# Side-chain edits in a nanobody against a bacterial TUDOR domain protein

The site poses a problem of mixed chemistry. Acidic and basic side chains lie close together, beside exposed backbone and a few nonpolar groups, so a binder must complement one charge while accommodating its neighbours. The target is a hypervirulence associated TUDOR domain-containing protein from Micrococcaceae, and the binder is a 124-residue nanobody. Every structure and effect described here is computed rather than measured.

Target sequence: MSLSKGTPVEWNTPQGTTHGKIVQKKVSDFELDGHTHRASQDEPLYVVESAKTGARAAHKASALTVKE

Starting nanobody: EVQLVESGGGLVQPGGSLRLSCAASGRISLDSWMGWYRQAPGKGRELVAGIALYVGDTGYADSVKGRFTISRDNAKNTLYLQMNSLRPEDTAVYYCAFRQSVETGVVIRTYDYWGQGTLVTVSS

Computed backbone of the complex, before any changes:
Amino acid sequence: MSLSKGTPVEWNTPQGTTHGKIVQKKVSDFELDGHTHRASQDEPLYVVESAKTGARAAHKASALTVKE
Amino acid sequence: EVQLVESGGGLVQPGGSLRLSCAASGRISLDSWMGWYRQAPGKGRELVAGIALYVGDTGYADSVKGRFTISRDNAKNTLYLQMNSLRPEDTAVYYCAFRQSVETGVVIRTYDYWGQGTLVTVSS
Repeated sequence: MSLSKGTPVEWNTPQGTTHGKIVQKKVSDFELDGHTHRASQDEPLYVVESAKTGARAAHKASALTVKE
Repeated sequence: EVQLVESGGGLVQPGGSLRLSCAASGRISLDSWMGWYRQAPGKGRELVAGIALYVGDTGYADSVKGRFTISRDNAKNTLYLQMNSLRPEDTAVYYCAFRQSVETGVVIRTYDYWGQGTLVTVSS
């Protein structure tokens, strides 16, 4: 399964399951809204954007479910 | 730099309909999100509906699913909320919101913009 930019995905939040899209794959450390996220080529993170709220979060591939 | 102006609020009977509009001006990136929040007296501001501008994907609060529809006219930078089957608990000030994320180097930061609000009152 490809986890490229624009891929529709679902994931869990404390407020329940949300959906949206992958906006970026990160393979090095970065900051998202004041929080440092550690990423590497071996352990990449995917920045996702909720269609509900527009909020962005960073997740490993295992936390994302691809929606077609 | 982004300005949002809501309109379309008013008084309506239960079961009625209203259509809210939000005119956006300034520089709007297609990689942005727009949506509607509402705040009833004595309560916090809560999500109503959102739309991701690039792909048109939408999301709704459970309390409004099936009754409200968010949509956008890309040519006019105008966001709409069609509210049907209105109930007294829908009474609130409705705010248009615009959310844009900006990446500079290794930093991604989200910016929020809000309108002034438009009052919707659902009462007999």

Numbering runs sequentially along each chain and follows no antibody scheme. In the starting model, the binder's CDR1, CDR2 and framework residue L47 gather around target residues A51 to G54, while CDR3 pairs with the target's backbone at E31 and D33. All edits are to the binder. Each variant is made from, and compared with, the best design so far, called the reference.

## 1. W33T

Next to the reference, the W33T variant is predicted to bind far worse. W33 in CDR1 hydrogen-bonds to the backbone of target A51 and lies against K52, T53 and G54. With threonine, no reliable complex emerges, probably because so short a side chain cannot replace the indole's reach and broad face. W33 stays.

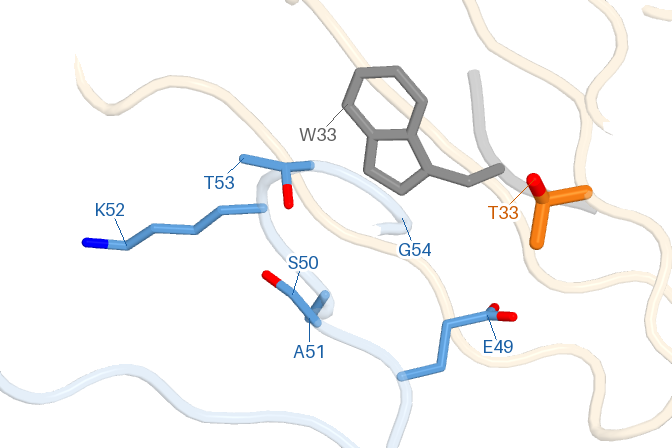
W33T beside target residues E49 to G54, with the old side chain gray, the new one orange and the target's residues blue. Each close-up shows one of several predicted models, with close polar atoms joined by dashes; the discussion ignores those that don't recur across predictions.

## 2. V107A and T110N

V107A with T110N is predicted to leave a much poorer binder. In CDR3, V107 rests on target E31, and T110 hydrogen-bonds to target D33 through both backbone and side chain. The variant cannot be placed with confidence. Lost packing or altered hydrogen-bond geometry could be responsible, and neither edit is kept.

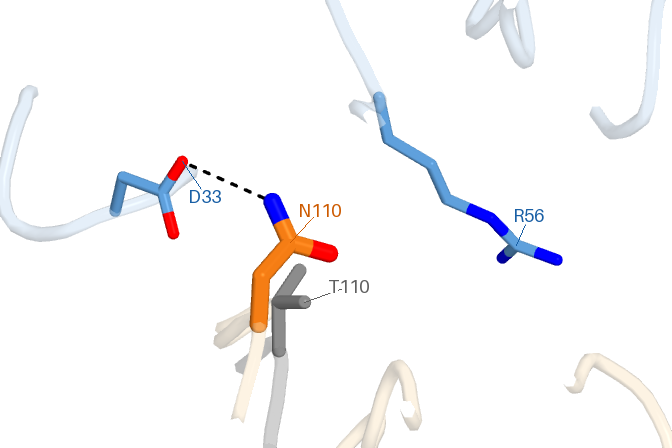
T110N with target D33 and R56.

## 3. A52E and S101W

The A52E and S101W pair seems to do little to predicted binding. In CDR2, A52 only grazes target K21 and E49, whereas glutamate forms a salt bridge with K21 but sits near the like charge of E49. In CDR3, tryptophan gives up the hydrogen bond from S101 to target R56 and lies against E49 and R56. Gains and costs may cancel, and the reference is unchanged.

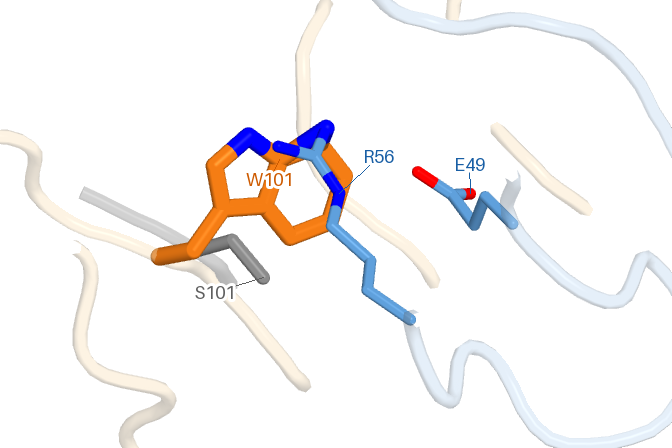
S101W with target E49 and R56.

## 4. A52S and E103F

Introducing A52S and E103F sharply decreases predicted affinity. E103 in CDR3 hydrogen-bonds to target Q24 and forms a salt bridge with K26, and phenylalanine can do neither. That loss is a plausible reason why the model finds no dependable pose, although the serine at lightly engaged position 52 may contribute. Both edits are dropped.

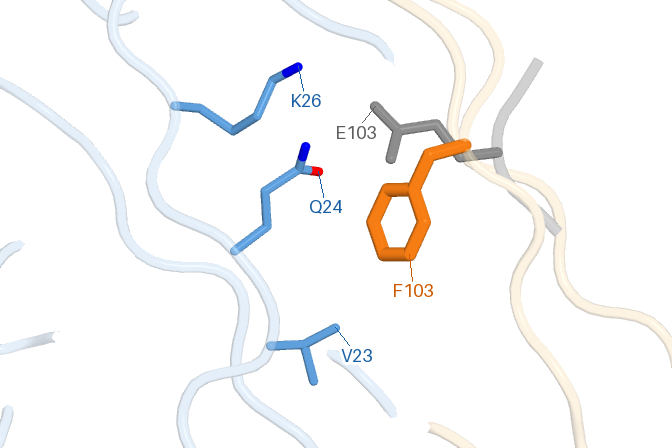
E103F with target V23, Q24 and K26.

## 5. G59D

Compared with the reference, the G59D variant is expected to bind far worse. G59 in CDR2 makes only glancing contact with target H19, A51 and K52. Aspartate might seem suited to the histidine and lysine, yet the variant has no trustworthy pose, and the contacts do not explain why. The reference keeps its glycine.

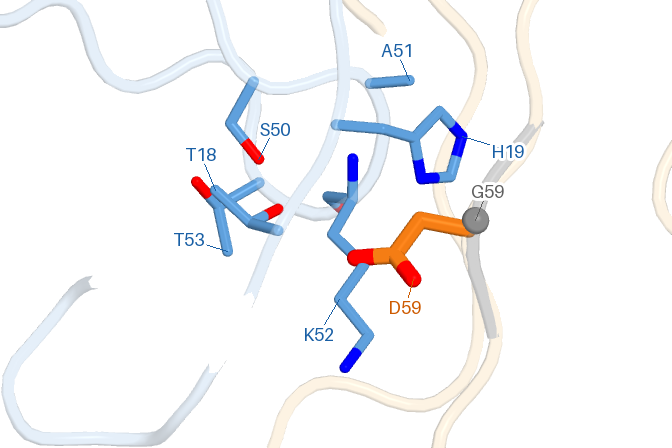
G59D laid onto the earlier design's pose, with target T18, H19 and S50 to T53.

## 6. W33D and G50R

W33D with G50R is predicted to make the nanobody a much poorer binder. Aspartate removes the indole that covers target A51 to G54. Arginine adds bulk and positive charge in CDR2, where G50 just brushes target A51 and K52. Either could account for the lack of a reliable complex, and neither is retained.

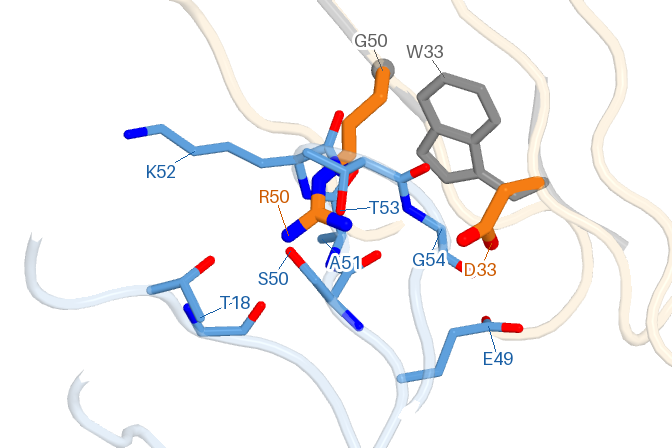
W33D and G50R laid onto the earlier design's pose, with target T18, H19 and E49 to G54.

## 7. W33S

The W33S change seems to hurt predicted binding severely. Like threonine, serine leaves the binder without a convincing placement. These two single edits suggest that a small hydroxyl side chain cannot stand in for a ring that both bonds to the backbone of target A51 and covers the following residues. W33 remains.

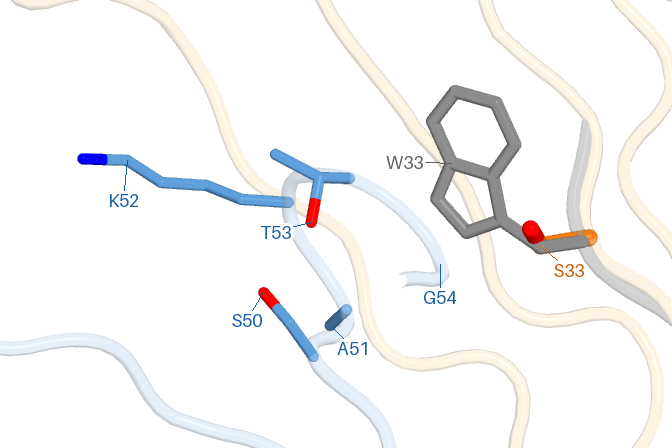
W33S laid onto the earlier design's pose, with target S50 to G54.

## 8. G50Y and R99N

Introducing G50Y and R99N greatly lowers computed affinity. R99 in CDR3 hydrogen-bonds to the backbone of target T53 and rests on G54. Asparagine may be too short to do so, while tyrosine at binder position 50 may crowd target A51 and K52. No dependable pose is available to separate these effects, and both edits are discarded.

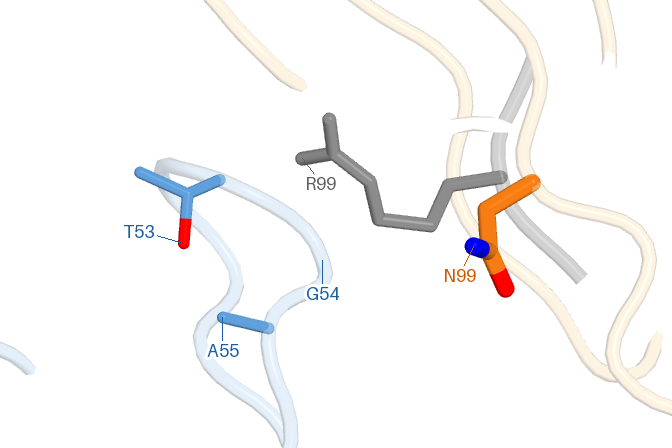
R99N laid onto the earlier design's pose, with target T53, G54 and A55.

## 9. D57K

Next to the reference, the D57K variant is predicted to bind far worse. D57 in CDR2 lies against target A51, and the lysine variant cannot be placed reliably. That contact alone explains little, but a longer, positive side chain may be unwelcome on a face that carries target K21 and K52. D57 stays.

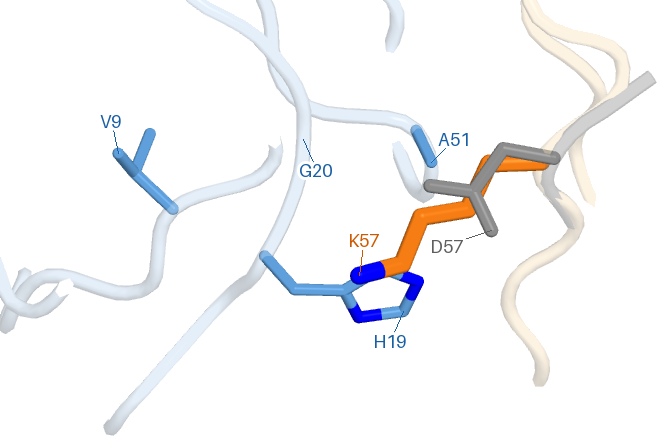
D57K laid onto the earlier design's pose, with target V9, H19, G20 and A51.

## 10. A52L and S101H

A52L with S101H is predicted to yield a much better binder. Leucine lies against target E49, S50 and A51, where alanine made little contact, and plausibly fills space without adding charge. Histidine trades the serine's hydrogen bond to target R56 for bonds to E49 and the G54 backbone, while still resting on R56. Binder V106 also gains contact with target F30. The credit cannot be divided between the edits, and both enter the new reference.

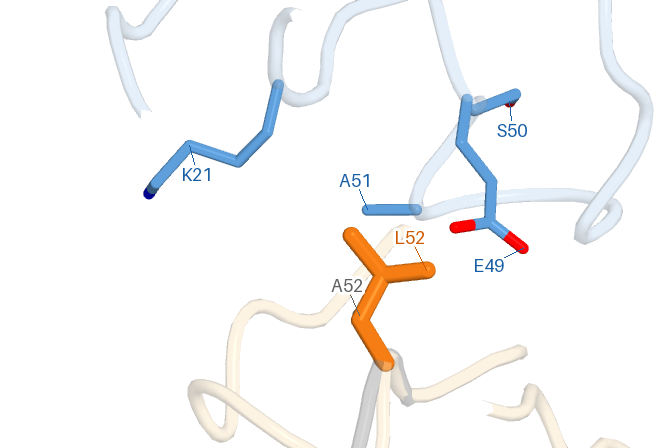
A52L with target K21, E49, S50 and A51.

## 11. Y54H and G59N

The Y54H and G59N pair seems to hurt predicted binding badly. In the reference, Y54 in CDR2 hydrogen-bonds to target E49, and G59 lies loosely beside target H19, A51 and K52. The variant has no reliable pose, so the cause cannot be traced to either position. Neither edit is carried forward.

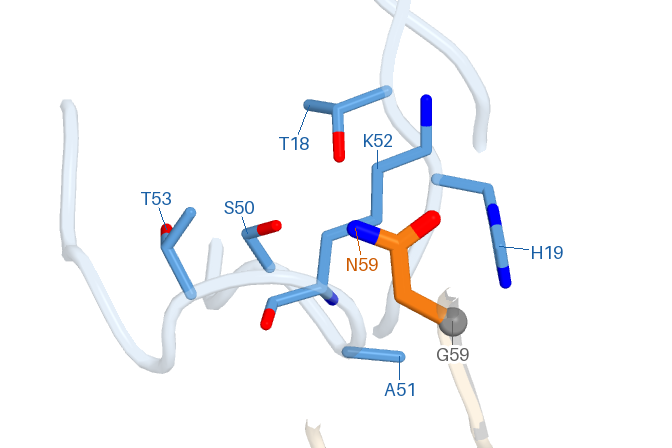
G59N laid onto the earlier design's pose, with target T18, H19 and S50 to T53.

## 12. I108G

Introducing I108G decreases predicted affinity. Glycine preserves this CDR3 residue's backbone hydrogen bonds to target E31 and D33 but loses the isoleucine's contact with L32. The backbone pairing therefore appears to benefit from nonpolar packing beside it, and glycine may also loosen the loop. I108 is retained.

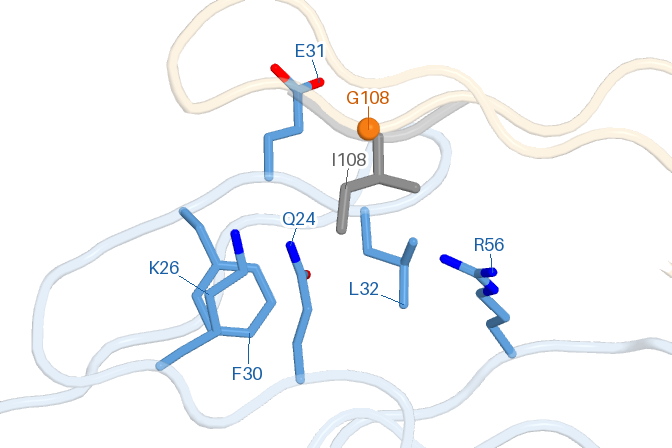
I108G with target Q24, K26, F30, E31, L32 and R56.

## 13. Y54F and V107T

Relative to the reference, the variant with Y54F and V107T is expected to bind far worse. Phenylalanine keeps a ring near target E49 without the hydroxyl that bonds to it, and threonine puts a polar group where valine rests on target E31. The complex is no longer modelled with confidence, and either edit could be the cause. Both are dropped.

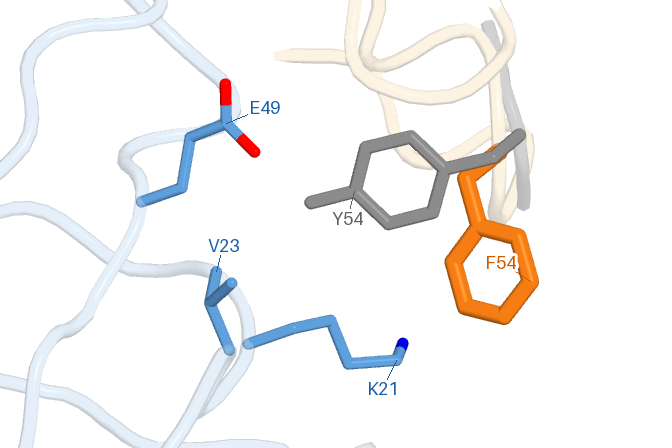
Y54F laid onto the earlier design's pose, with target K21, V23 and E49.

## 14. R99Y and V107A

R99Y with V107A is predicted to leave a much poorer binder. The pair removes the arginine that bonds to the backbone of target T53 and trims the side chain lying on target E31. No credible pose results. Every variant so far that alters either position has fared badly, but always alongside a second edit. The reference stands.

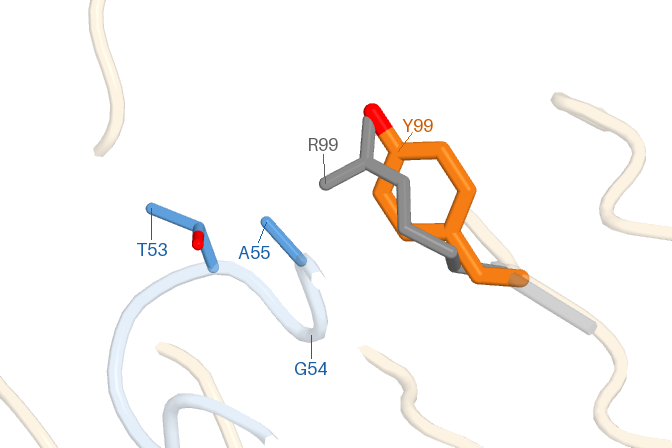
R99Y laid onto the earlier design's pose, with target T53, G54 and A55.

## 15. Y54D

The Y54D change seems to help predicted binding. The tyrosine's hydrogen bond to target E49 gives way to packing and a salt bridge between aspartate and target K21. The bond to E49 is thus dispensable, at least when a charge pair replaces it, and neither histidine nor phenylalanine could offer that negative charge. D54 joins the reference.

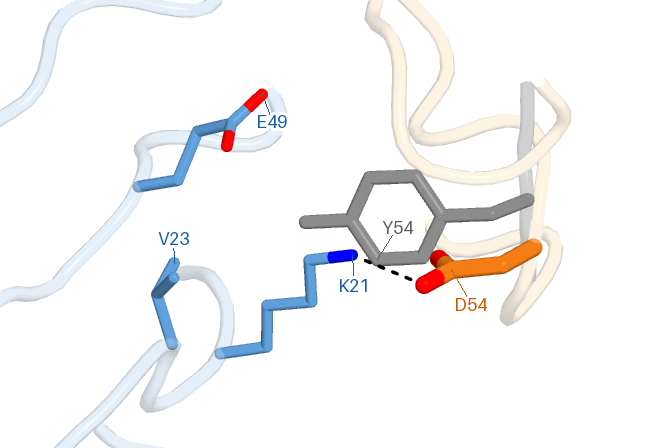
Y54D with target K21, V23 and E49.

## 16. G59M

Introducing G59M greatly decreases computed affinity. Methionine settles against target H19, A51 and K52, which glycine only skims, so added contact is not enough here. The contacts do not explain the loss, although a long nonpolar chain may suit this largely polar patch poorly. The edit is not kept.

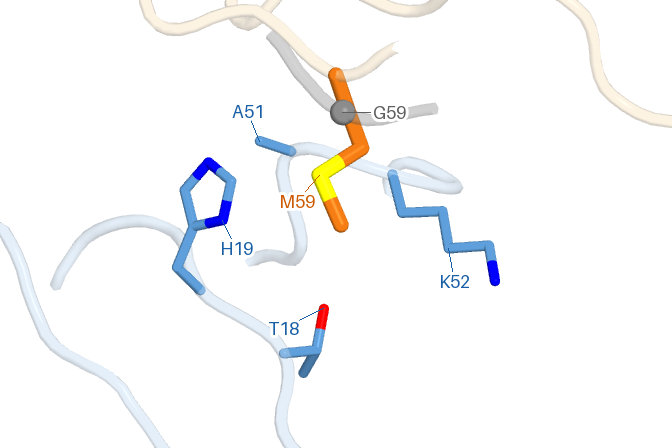
G59M with target T18, H19, A51 and K52.

## 17. G59D and H101S

Next to the reference, the variant with G59D and H101S is predicted to bind better. Aspartate hydrogen-bonds to target H19 and lies against H19, A51 and K52. Serine, the starting residue, gives up the histidine's bond to the backbone of target G54 and restores the one to R56. Elsewhere, binder D31 gains salt bridges to target K5 and K21 while approaching the like charge of E49, and binder L52 loses contact with target S50.

Both edits are kept, and their contributions are not separated. G59D fared badly in variant 5, which also had S101, so its effect appears to depend on L52, D54 or both.

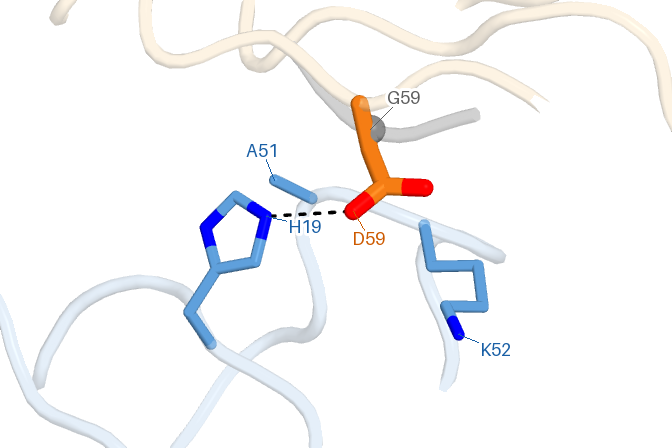
G59D with target H19, A51 and K52.

## The final design

Variant 17 is the best design overall. It differs from the start by A52L, Y54D and G59D, all in CDR2. Its interface is modelled with confidence, and it is predicted to bind far better than the starting nanobody.

Final sequence: EVQLVESGGGLVQPGGSLRLSCAASGRISLDSWMGWYRQAPGKGRELVAGILLDVGDTDYADSVKGRFTISRDNAKNTLYLQMNSLRPEDTAVYYCAFRQSVETGVVIRTYDYWGQGTLVTVSS

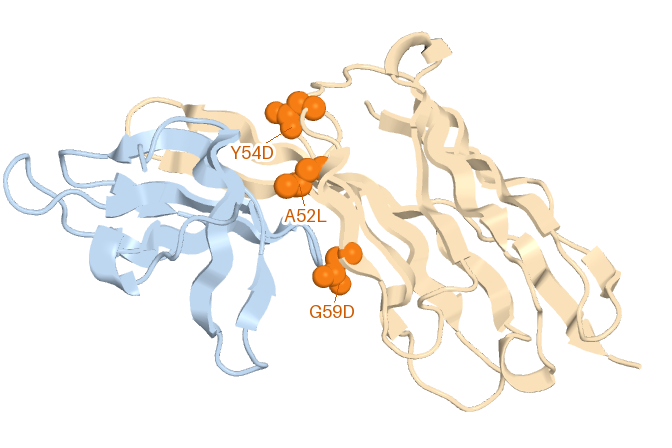
The final complex, with the target pale blue, the binder pale orange and the side chains that differ from the start as orange spheres.

## What the target wants from a binder

The predictions favor a large aromatic side chain at binder position 33, where tryptophan covers target A51 to G54 and bonds to the backbone. They also favor a nonpolar side chain at binder position 108, over target F30 and L32, beside the backbone pairing with E31 and D33. Binder R99, E103, V107 and T110 supply a backbone-directed hydrogen bond, a charge pair, packing and a bond to target D33, respectively. They appear worth keeping, although none is edited alone.

Around target K5, H19, K21 and K52, the favored binder surface is acidic, with aspartates at 31, 54, 57 and 59 and a leucine at 52 to fill the space beside target E49 and A51. D59 is favored only in the presence of the other CDR2 changes. Binder position 101 appears more permissive, since serine and histidine both occur in improved designs.

The predictions argue against small polar residues at binder position 33, lysine at 57, methionine at 59 and glycine at 108. Large side chains at binder position 50 are also suspect, though they are seen only in paired edits.